Target, CLIP-associating protein 1-like from Neognathae: MEPAGMDYFCDQVQQKDVGRRMQVGQELLEYLSDPARSSDLEQDQQRLDKVIDELTGWVNSSNFKVALLGLDVLGAFVDRLSGRFKPYIGTVLLPLIDRMGDAKDQVREQAQNLILKLMDEAAPPM

Starting antibody Fv: VH: EVQLVESGGGLVQPGGSLRLSCVASGLTFSGYVTSWVRQAPGKGLEWVSAISNDATRIYYSDSVKGRFTISRDSSMNTLYLQMDSLRVEDTAVYFCARGLNPVEDGGYFFDNDLAYWGQGTLVTVSS VL: QSVVTQPPSVSAAPGQKVTISCSGGSFMGSFVVVSWYQQLPGTAPKLLIYDNDERPSGIPDRFSGSKSGTSATLDITGLQTGDEADYYCGTYDPKKHVGVFGGGTKLTVL

Modelled complex:
Amino acid sequence: MEPAGMDYFCDQVQQKDVGRRMQVGQELLEYLSDPARSSDLEQDQQRLDKVIDELTGWVNSSNFKVALLGLDVLGAFVDRLSGRFKPYIGTVLLPLIDRMGDAKDQVREQAQNLILKLMDEAAPPM
Amino acid sequence: EVQLVESGGGLVQPGGSLRLSCVASGLTFSGYVTSWVRQAPGKGLEWVSAISNDATRIYYSDSVKGRFTISRDSSMNTLYLQMDSLRVEDTAVYFCARGLNPVEDGGYFFDNDLAYWGQGTLVTVSS
Amino acid sequence: QSVVTQPPSVSAAPGQKVTISCSGGSFMGSFVVVSWYQQLPGTAPKLLIYDNDERPSGIPDRFSGSKSGTSATLDITGLQTGDEADYYCGTYDPKKHVGVFGGGTKLTVL
């Protein structure tokens, strides 16, 4: 079994099936947590762009568990890319702000935590 | 009237087999996660097995994997548990349970919101 | 091993409040939800709370749930003698694909 890479994730994040999104999201968390496994992460910038764009769709989901997973996966991308996530802040910011008004406490808390993480990445050095 | 009725429990020797059935009336299993949960005398609840809303995914606890087989017949609205190689520690009341909300997608197992329960069937494994 | 921990027992007087905790490991992340069950003696479990804090129809609002991080709580206010039962939290480990119940908490109303 070959380990999953970004060509696989780019294809799979486009699936709208909730069960499939939940499986792919967990696979992405494992992939992003291991820099050796995710060495192909930036080989194709268009694939990376597409994955991050599709994850905003997860954050906008009416299923709060999909939204929470989308927030976790975006957070893992921020952790893995660090300063290299900066070009994507504009793309993810509006979905995050929308989730700050979510009825679920857990969604509001996770959105706030991710916004704070993004502010740390956008802040200039002293 | 909503009802889940388990049957097939009884006394069996170690190494023996039993097949449990759970028939639903007034509600459907299709579209929902359906589960077996057991409770040994004087003990707590133990999750045993579940089958996904579309029956494409099946999960077992480590304590029963390889010995128990869950299945479902949508046309008869019936959930089954085939129990082989039974051990004394399998002695319990076995409950059939169904989730509260339909699962939007096949294989969505994250909803462990068991709203409907049968009264249970007793399985005793003893020499 | 996917384990969630509950206190073995709690007690309080009628009219008072109790809080029952349910603590899991890292598998019980942000998107993993918790449910709560009441089991009266000799009966099947009854769902009290699902999706961390939702009440099914027929459950009074003196039962409430919450989850923060890998820990969840069930609050019962206005205790009644009929609340004397065993209470279980239920959840799941999404990596191992197994359901998980806590060990249960015996509530005594005195």

The site was mostly helical. On the target, M22, F64, L68 and L69 offered nonpolar surface, bordered by polar Q26, D72, Q106 and Q110 and charged D17, K65 and K104. Heavy-chain CDR-H3 lay across target D17 to M22 and reached K65, light-chain CDR-L1 covered the nonpolar patch, and acidic CDR-L2 paired with the lysines. Residues are numbered sequentially along each chain. Every structure and binding outcome here was computed, not measured. The starting design served as the first reference.

Heavy-chain G106P with light-chain K95I and H97K left predicted binding essentially unchanged, and the reference stayed. Heavy-chain P106 made a backbone hydrogen bond with target V18, where glycine had only grazed D17. Light-chain I95 packed against target Q23 and Q26, and K97 hydrogen-bonded to Q23 but sat near the like-charged R20. Heavy-chain R57 gained a salt bridge to target D17 while heavy-chain D111 lost its own to K65, so gains and losses may have cancelled.

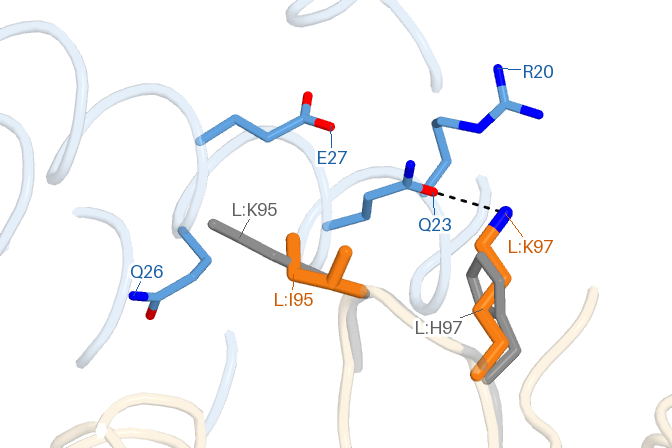
Light-chain K95I and H97K near target R20, Q23, Q26 and E27, with the old binder laid onto the new pose (old side chains gray, new orange, target blue). Here and below, any dashes link polar atoms that lie close in one sampled model; the text goes by what most predictions agree on, which may be fewer bonds.

Heavy-chain F110I with light-chain D51Y was predicted to destabilize the complex greatly and was dropped. No reliable pose emerged. Heavy-chain F110 had rested on target M22, while light-chain D51 had touched target F64, formed a salt bridge with K65 and made a backbone hydrogen bond to K104. Tyrosine cannot supply that charge, though the smaller isoleucine may also have cost packing.

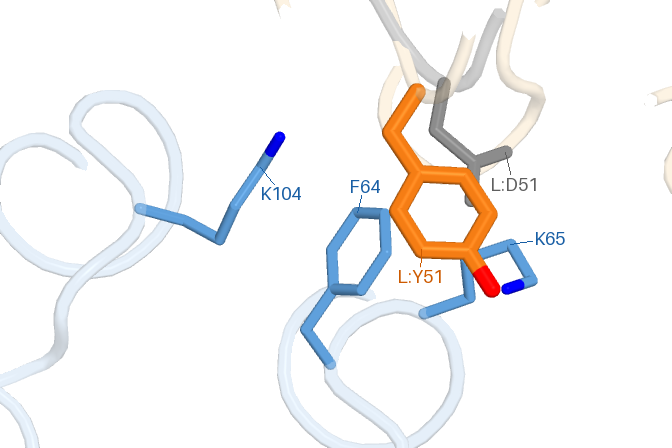
Light-chain D51Y with target F64, K65 and K104.

With heavy-chain Y108S and light-chain V33L, the modelled interaction got much weaker, and the reference was kept. The variant could not be placed with confidence. Serine removed a ring that had lain against target M22 and K65, and leucine may have been too long for the spot valine filled beside target F64 and K65.

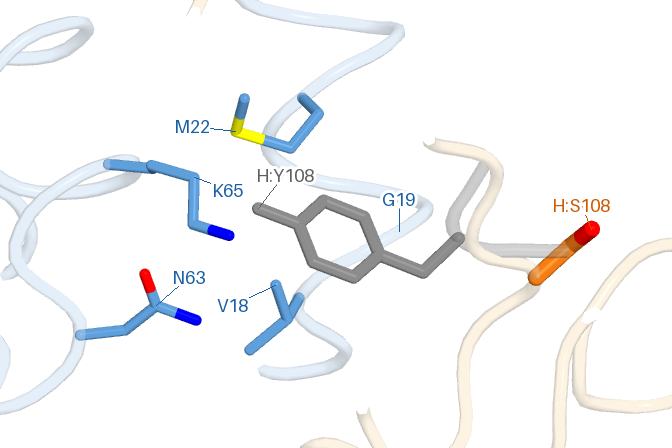
Heavy-chain Y108S laid onto the earlier pose, with target V18, G19, M22, N63 and K65.

Heavy-chain G106S with light-chain F31Y was predicted to bind better and became the reference. Serine turned a glancing contact with target D17 into backbone and side-chain hydrogen bonding. Tyrosine kept the phenylalanine's packing on target M22, L68 and L69 and added a hydrogen bond to Q26. Heavy-chain Y108 and F109 also settled against target R20 and M22, respectively. Each new hydroxyl found a partner, so either change could have contributed.

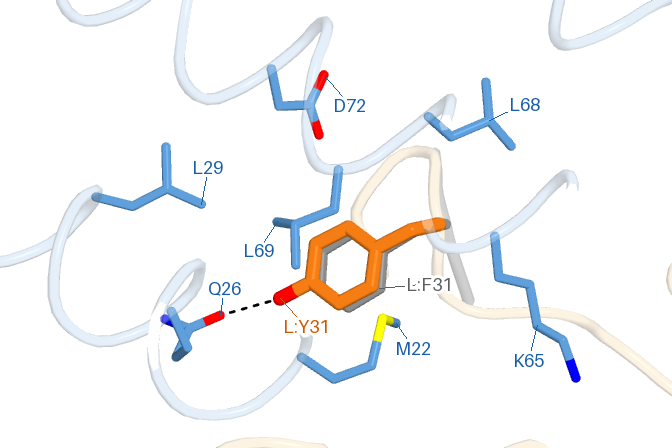
Light-chain F31Y among target M22, Q26, L29, K65, L68, L69 and D72.

Predicted binding was sharply reduced by heavy-chain D105Y with light-chain Y31E, and neither was kept. The pose became uncertain. Glutamate replaced the ring on target M22, L68 and L69 with a negative charge near D72, probably a poor fit. Tyrosine may also have crowded target V18 and G19, which the heavy-chain aspartate had contacted.

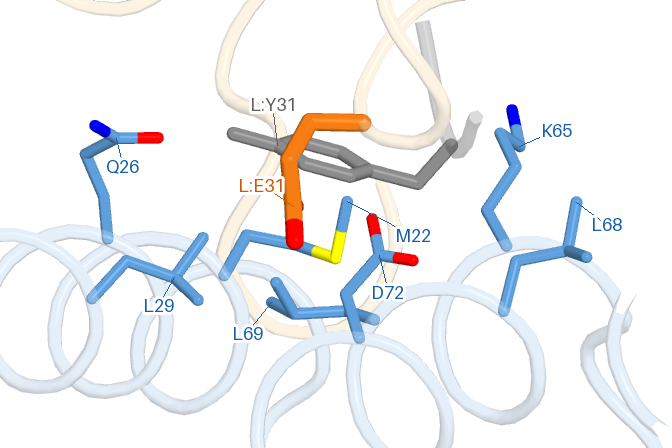
Light-chain Y31E laid onto the earlier pose, with target M22, Q26, L29, K65, L68, L69 and D72.

Heavy-chain F109Y with light-chain G29L was expected to hurt badly and was set aside. The heavy-chain ring moved from target M22 to G19, and heavy-chain S106 traded its backbone bond to target D17 for one to V18. Light-chain L29 merely brushed target Q26 and D72, where glycine had made no steady contact. The added bulk seemed to shift CDR-H3 for little return.

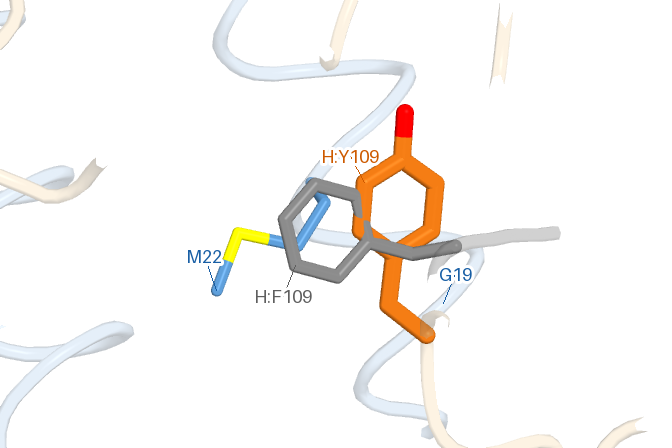
Heavy-chain F109Y with target G19 and M22.

Heavy-chain F109W with light-chain Y31R was predicted to bind far worse, leaving the reference in place. No dependable pose was found. Arginine might in principle have paired with target D72, but it gave up an aromatic face suited to M22, L68 and L69. Tryptophan also demanded more room beside target M22.

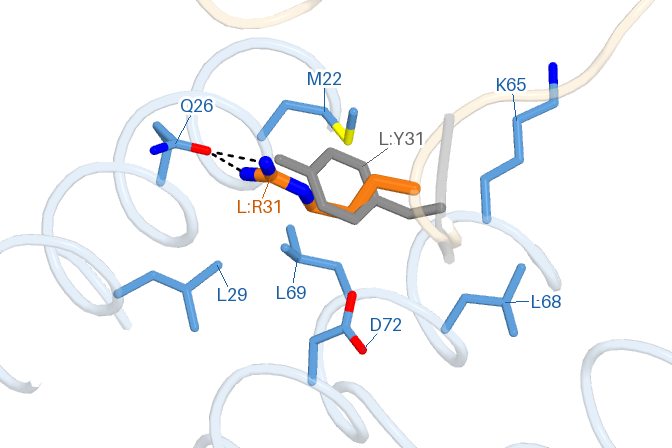
Light-chain Y31R with target M22, Q26, L29, K65, L68, L69 and D72.

The modelled interaction got weaker with heavy-chain S106A and light-chain Y31W, so both were discarded. Tryptophan still covered target M22, L68 and L69 but lacked the hydrogen bond to Q26. Alanine lost the bonding to target D17 and made a backbone bond with V18 instead, and heavy-chain D111 lost its salt bridge to target K65. Nonpolar packing apparently could not make up for the missing polar contacts.

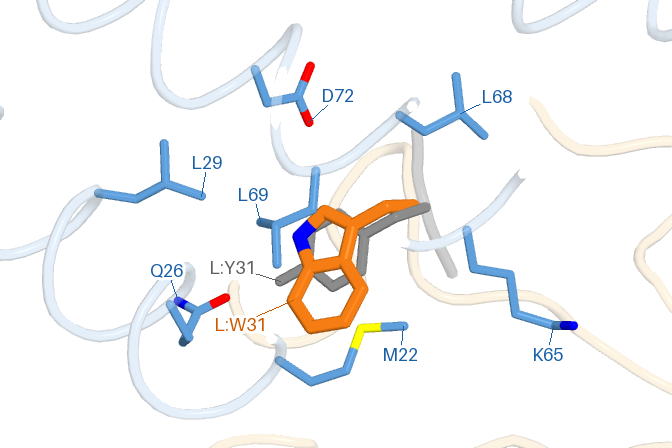
Light-chain Y31W with target M22, Q26, L29, K65, L68, L69 and D72.

Heavy-chain S106K and Y108R were predicted to destabilize the complex severely and were not carried forward. Positive charge near target D17 might have been attractive, yet lysine only grazed the residue that serine had hydrogen-bonded. Arginine skimmed target D17, V18 and G19, whereas tyrosine had packed on G19 and R20. Neither flexible side chain formed a salt bridge.

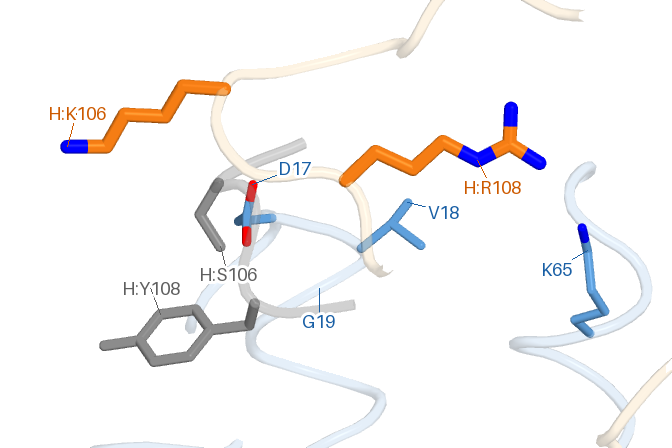
Heavy-chain Y108R and S106K near target D17, V18, G19 and K65, with the old binder laid onto the new pose.

Heavy-chain F109Y with light-chain S30A and V33L greatly reduced predicted binding, and the reference stood. The model gave no trustworthy pose. Alanine removed the hydroxyl that had bonded to target D72, while the other changes enlarged residues beside target M22 and F64. Both enlargements had appeared in earlier poor variants, but never alone, so the cause remained open.

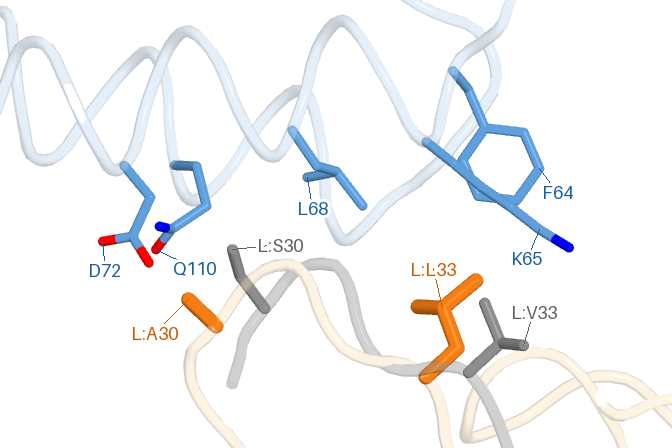
Light-chain S30A and V33L with target F64, K65, L68, D72 and Q110.

Predicted binding was improved by heavy-chain D105S and F109L with light-chain S30G, giving a new reference. Heavy-chain S105 kept the contact with target V18 and the bond to the G19 backbone, without carrying a negative charge near D17. Heavy-chain L109 made no steady contact, but neighboring F110 took over target M22, and Y108 gained packing on V18 and a hydrogen bond to K65. Light-chain G30 gave up the bond to target D72, and heavy-chain S106 lost its side-chain bond to D17. Smaller residues perhaps let the aromatic rings seat better.

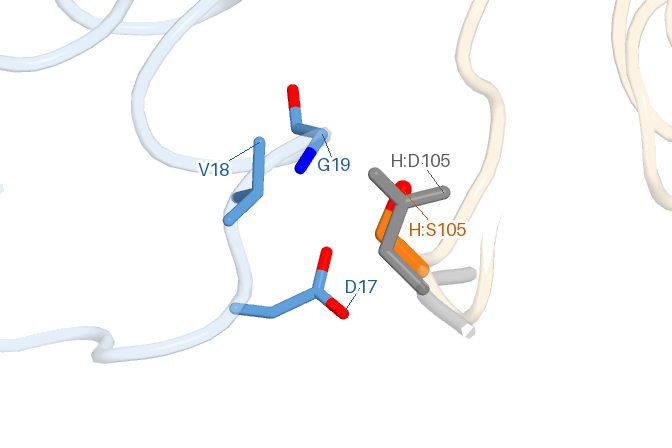
Heavy-chain D105S with target D17, V18 and G19.

Heavy-chain S105G with light-chain N52T was predicted to stabilize the complex further, and this variant became the reference. Glycine lost the bond to target G19 and only brushed the surface, but heavy-chain S106 regained its side-chain bond to target D17 and heavy-chain Y108 packed on M22. Threonine bonded to target Q106 as asparagine had, while light-chain V33 lost contact with K65. The benefit may have come from freeing CDR-H3 to position its other residues.

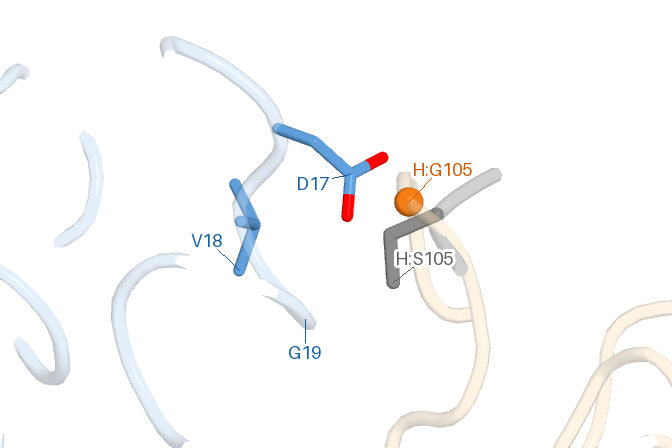
Heavy-chain S105G with target D17, V18 and G19.

Heavy-chain S106N with light-chain V32Y was predicted to bind much worse and was dropped. Asparagine kept the hydrogen bonding to target D17 and added packing there, and tyrosine preserved valine's backbone bond to target Q106. The contacts did not explain the decline.

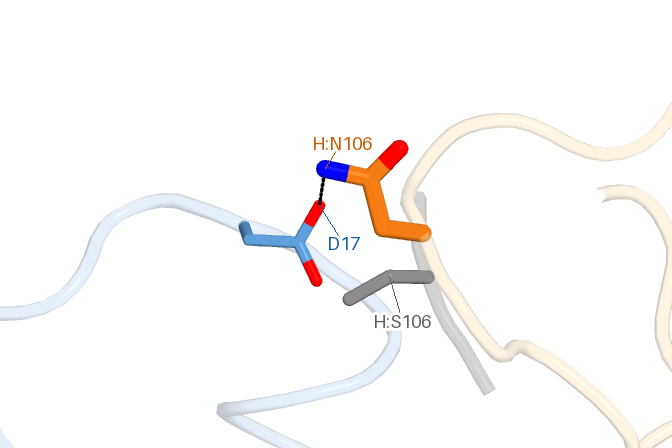
Heavy-chain S106N with target D17.

Light-chain G30S and Y31F made the modelled interaction far weaker, so the reference was retained. Serine lost the backbone bond that glycine had by then formed with target Q106. Phenylalanine still packed on target M22, L29, L68 and L69 but lost the hydrogen bond to Q26 and the backbone bond to Q110. Restoring these starting residues apparently loosened the polar network around the ring.

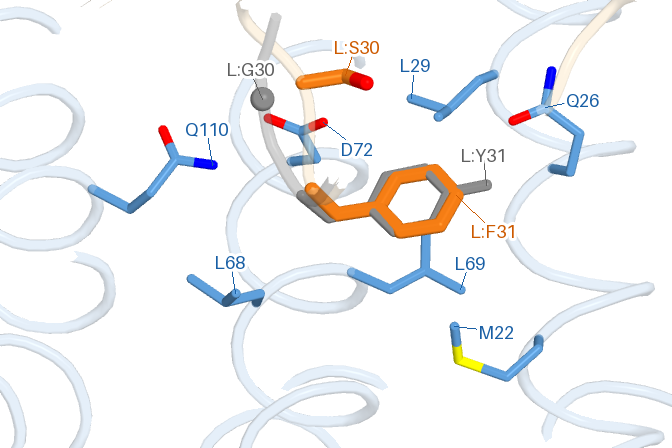
Light-chain Y31F and G30S with target M22, Q26, L29, L68, L69, D72 and Q110.

The best design carried heavy-chain D105G, G106S and F109L and light-chain S30G, F31Y and N52T. It was predicted to bind far better than the start, with a confidently modelled interface.

Final sequence: VH: EVQLVESGGGLVQPGGSLRLSCVASGLTFSGYVTSWVRQAPGKGLEWVSAISNDATRIYYSDSVKGRFTISRDSSMNTLYLQMDSLRVEDTAVYFCARGLNPVEGSGYLFDNDLAYWGQGTLVTVSS VL: QSVVTQPPSVSAAPGQKVTISCSGGSFMGGYVVVSWYQQLPGTAPKLLIYDTDERPSGIPDRFSGSKSGTSATLDITGLQTGDEADYYCGTYDPKKHVGVFGGGTKLTVL

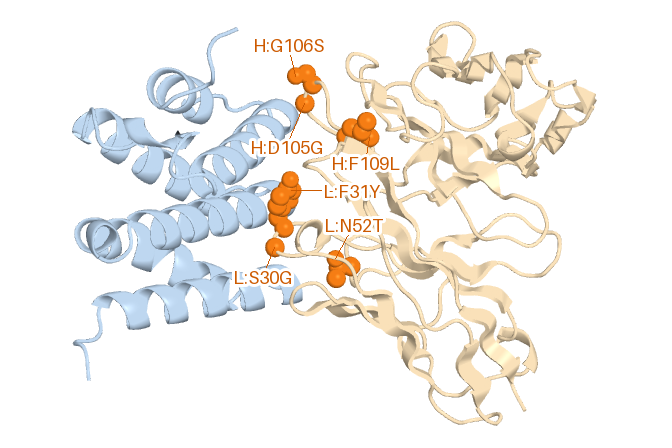
The whole final complex, target pale blue and binder pale orange, with side chains that differ from the start as orange spheres.

Although changes were always tested in groups, the predictions favored a consistent pattern. The target's M22, L29, L68 and L69 patch suited tyrosine at light-chain 31, whose hydroxyl reached Q26. Target D17 suited a small hydrogen-bonding serine at heavy-chain 106. Aromatic heavy-chain Y108 and F110 covered target M22, and compact light-chain V33 rested on F64. Acidic residues held the target's lysines, with heavy-chain D111 and light-chain D51 at K65 and light-chain D53 and E54 at K104.

Around these anchors, the predictions favored less bulk: glycine at heavy-chain 105 and light-chain 30, and leucine at heavy-chain 109. They disfavored variants with a charge at light-chain 31, without the heavy-chain 108 or 110 ring or the light-chain 51 acid, or with larger side chains at heavy-chain 105 and 109 or light-chain 29, 32 and 33.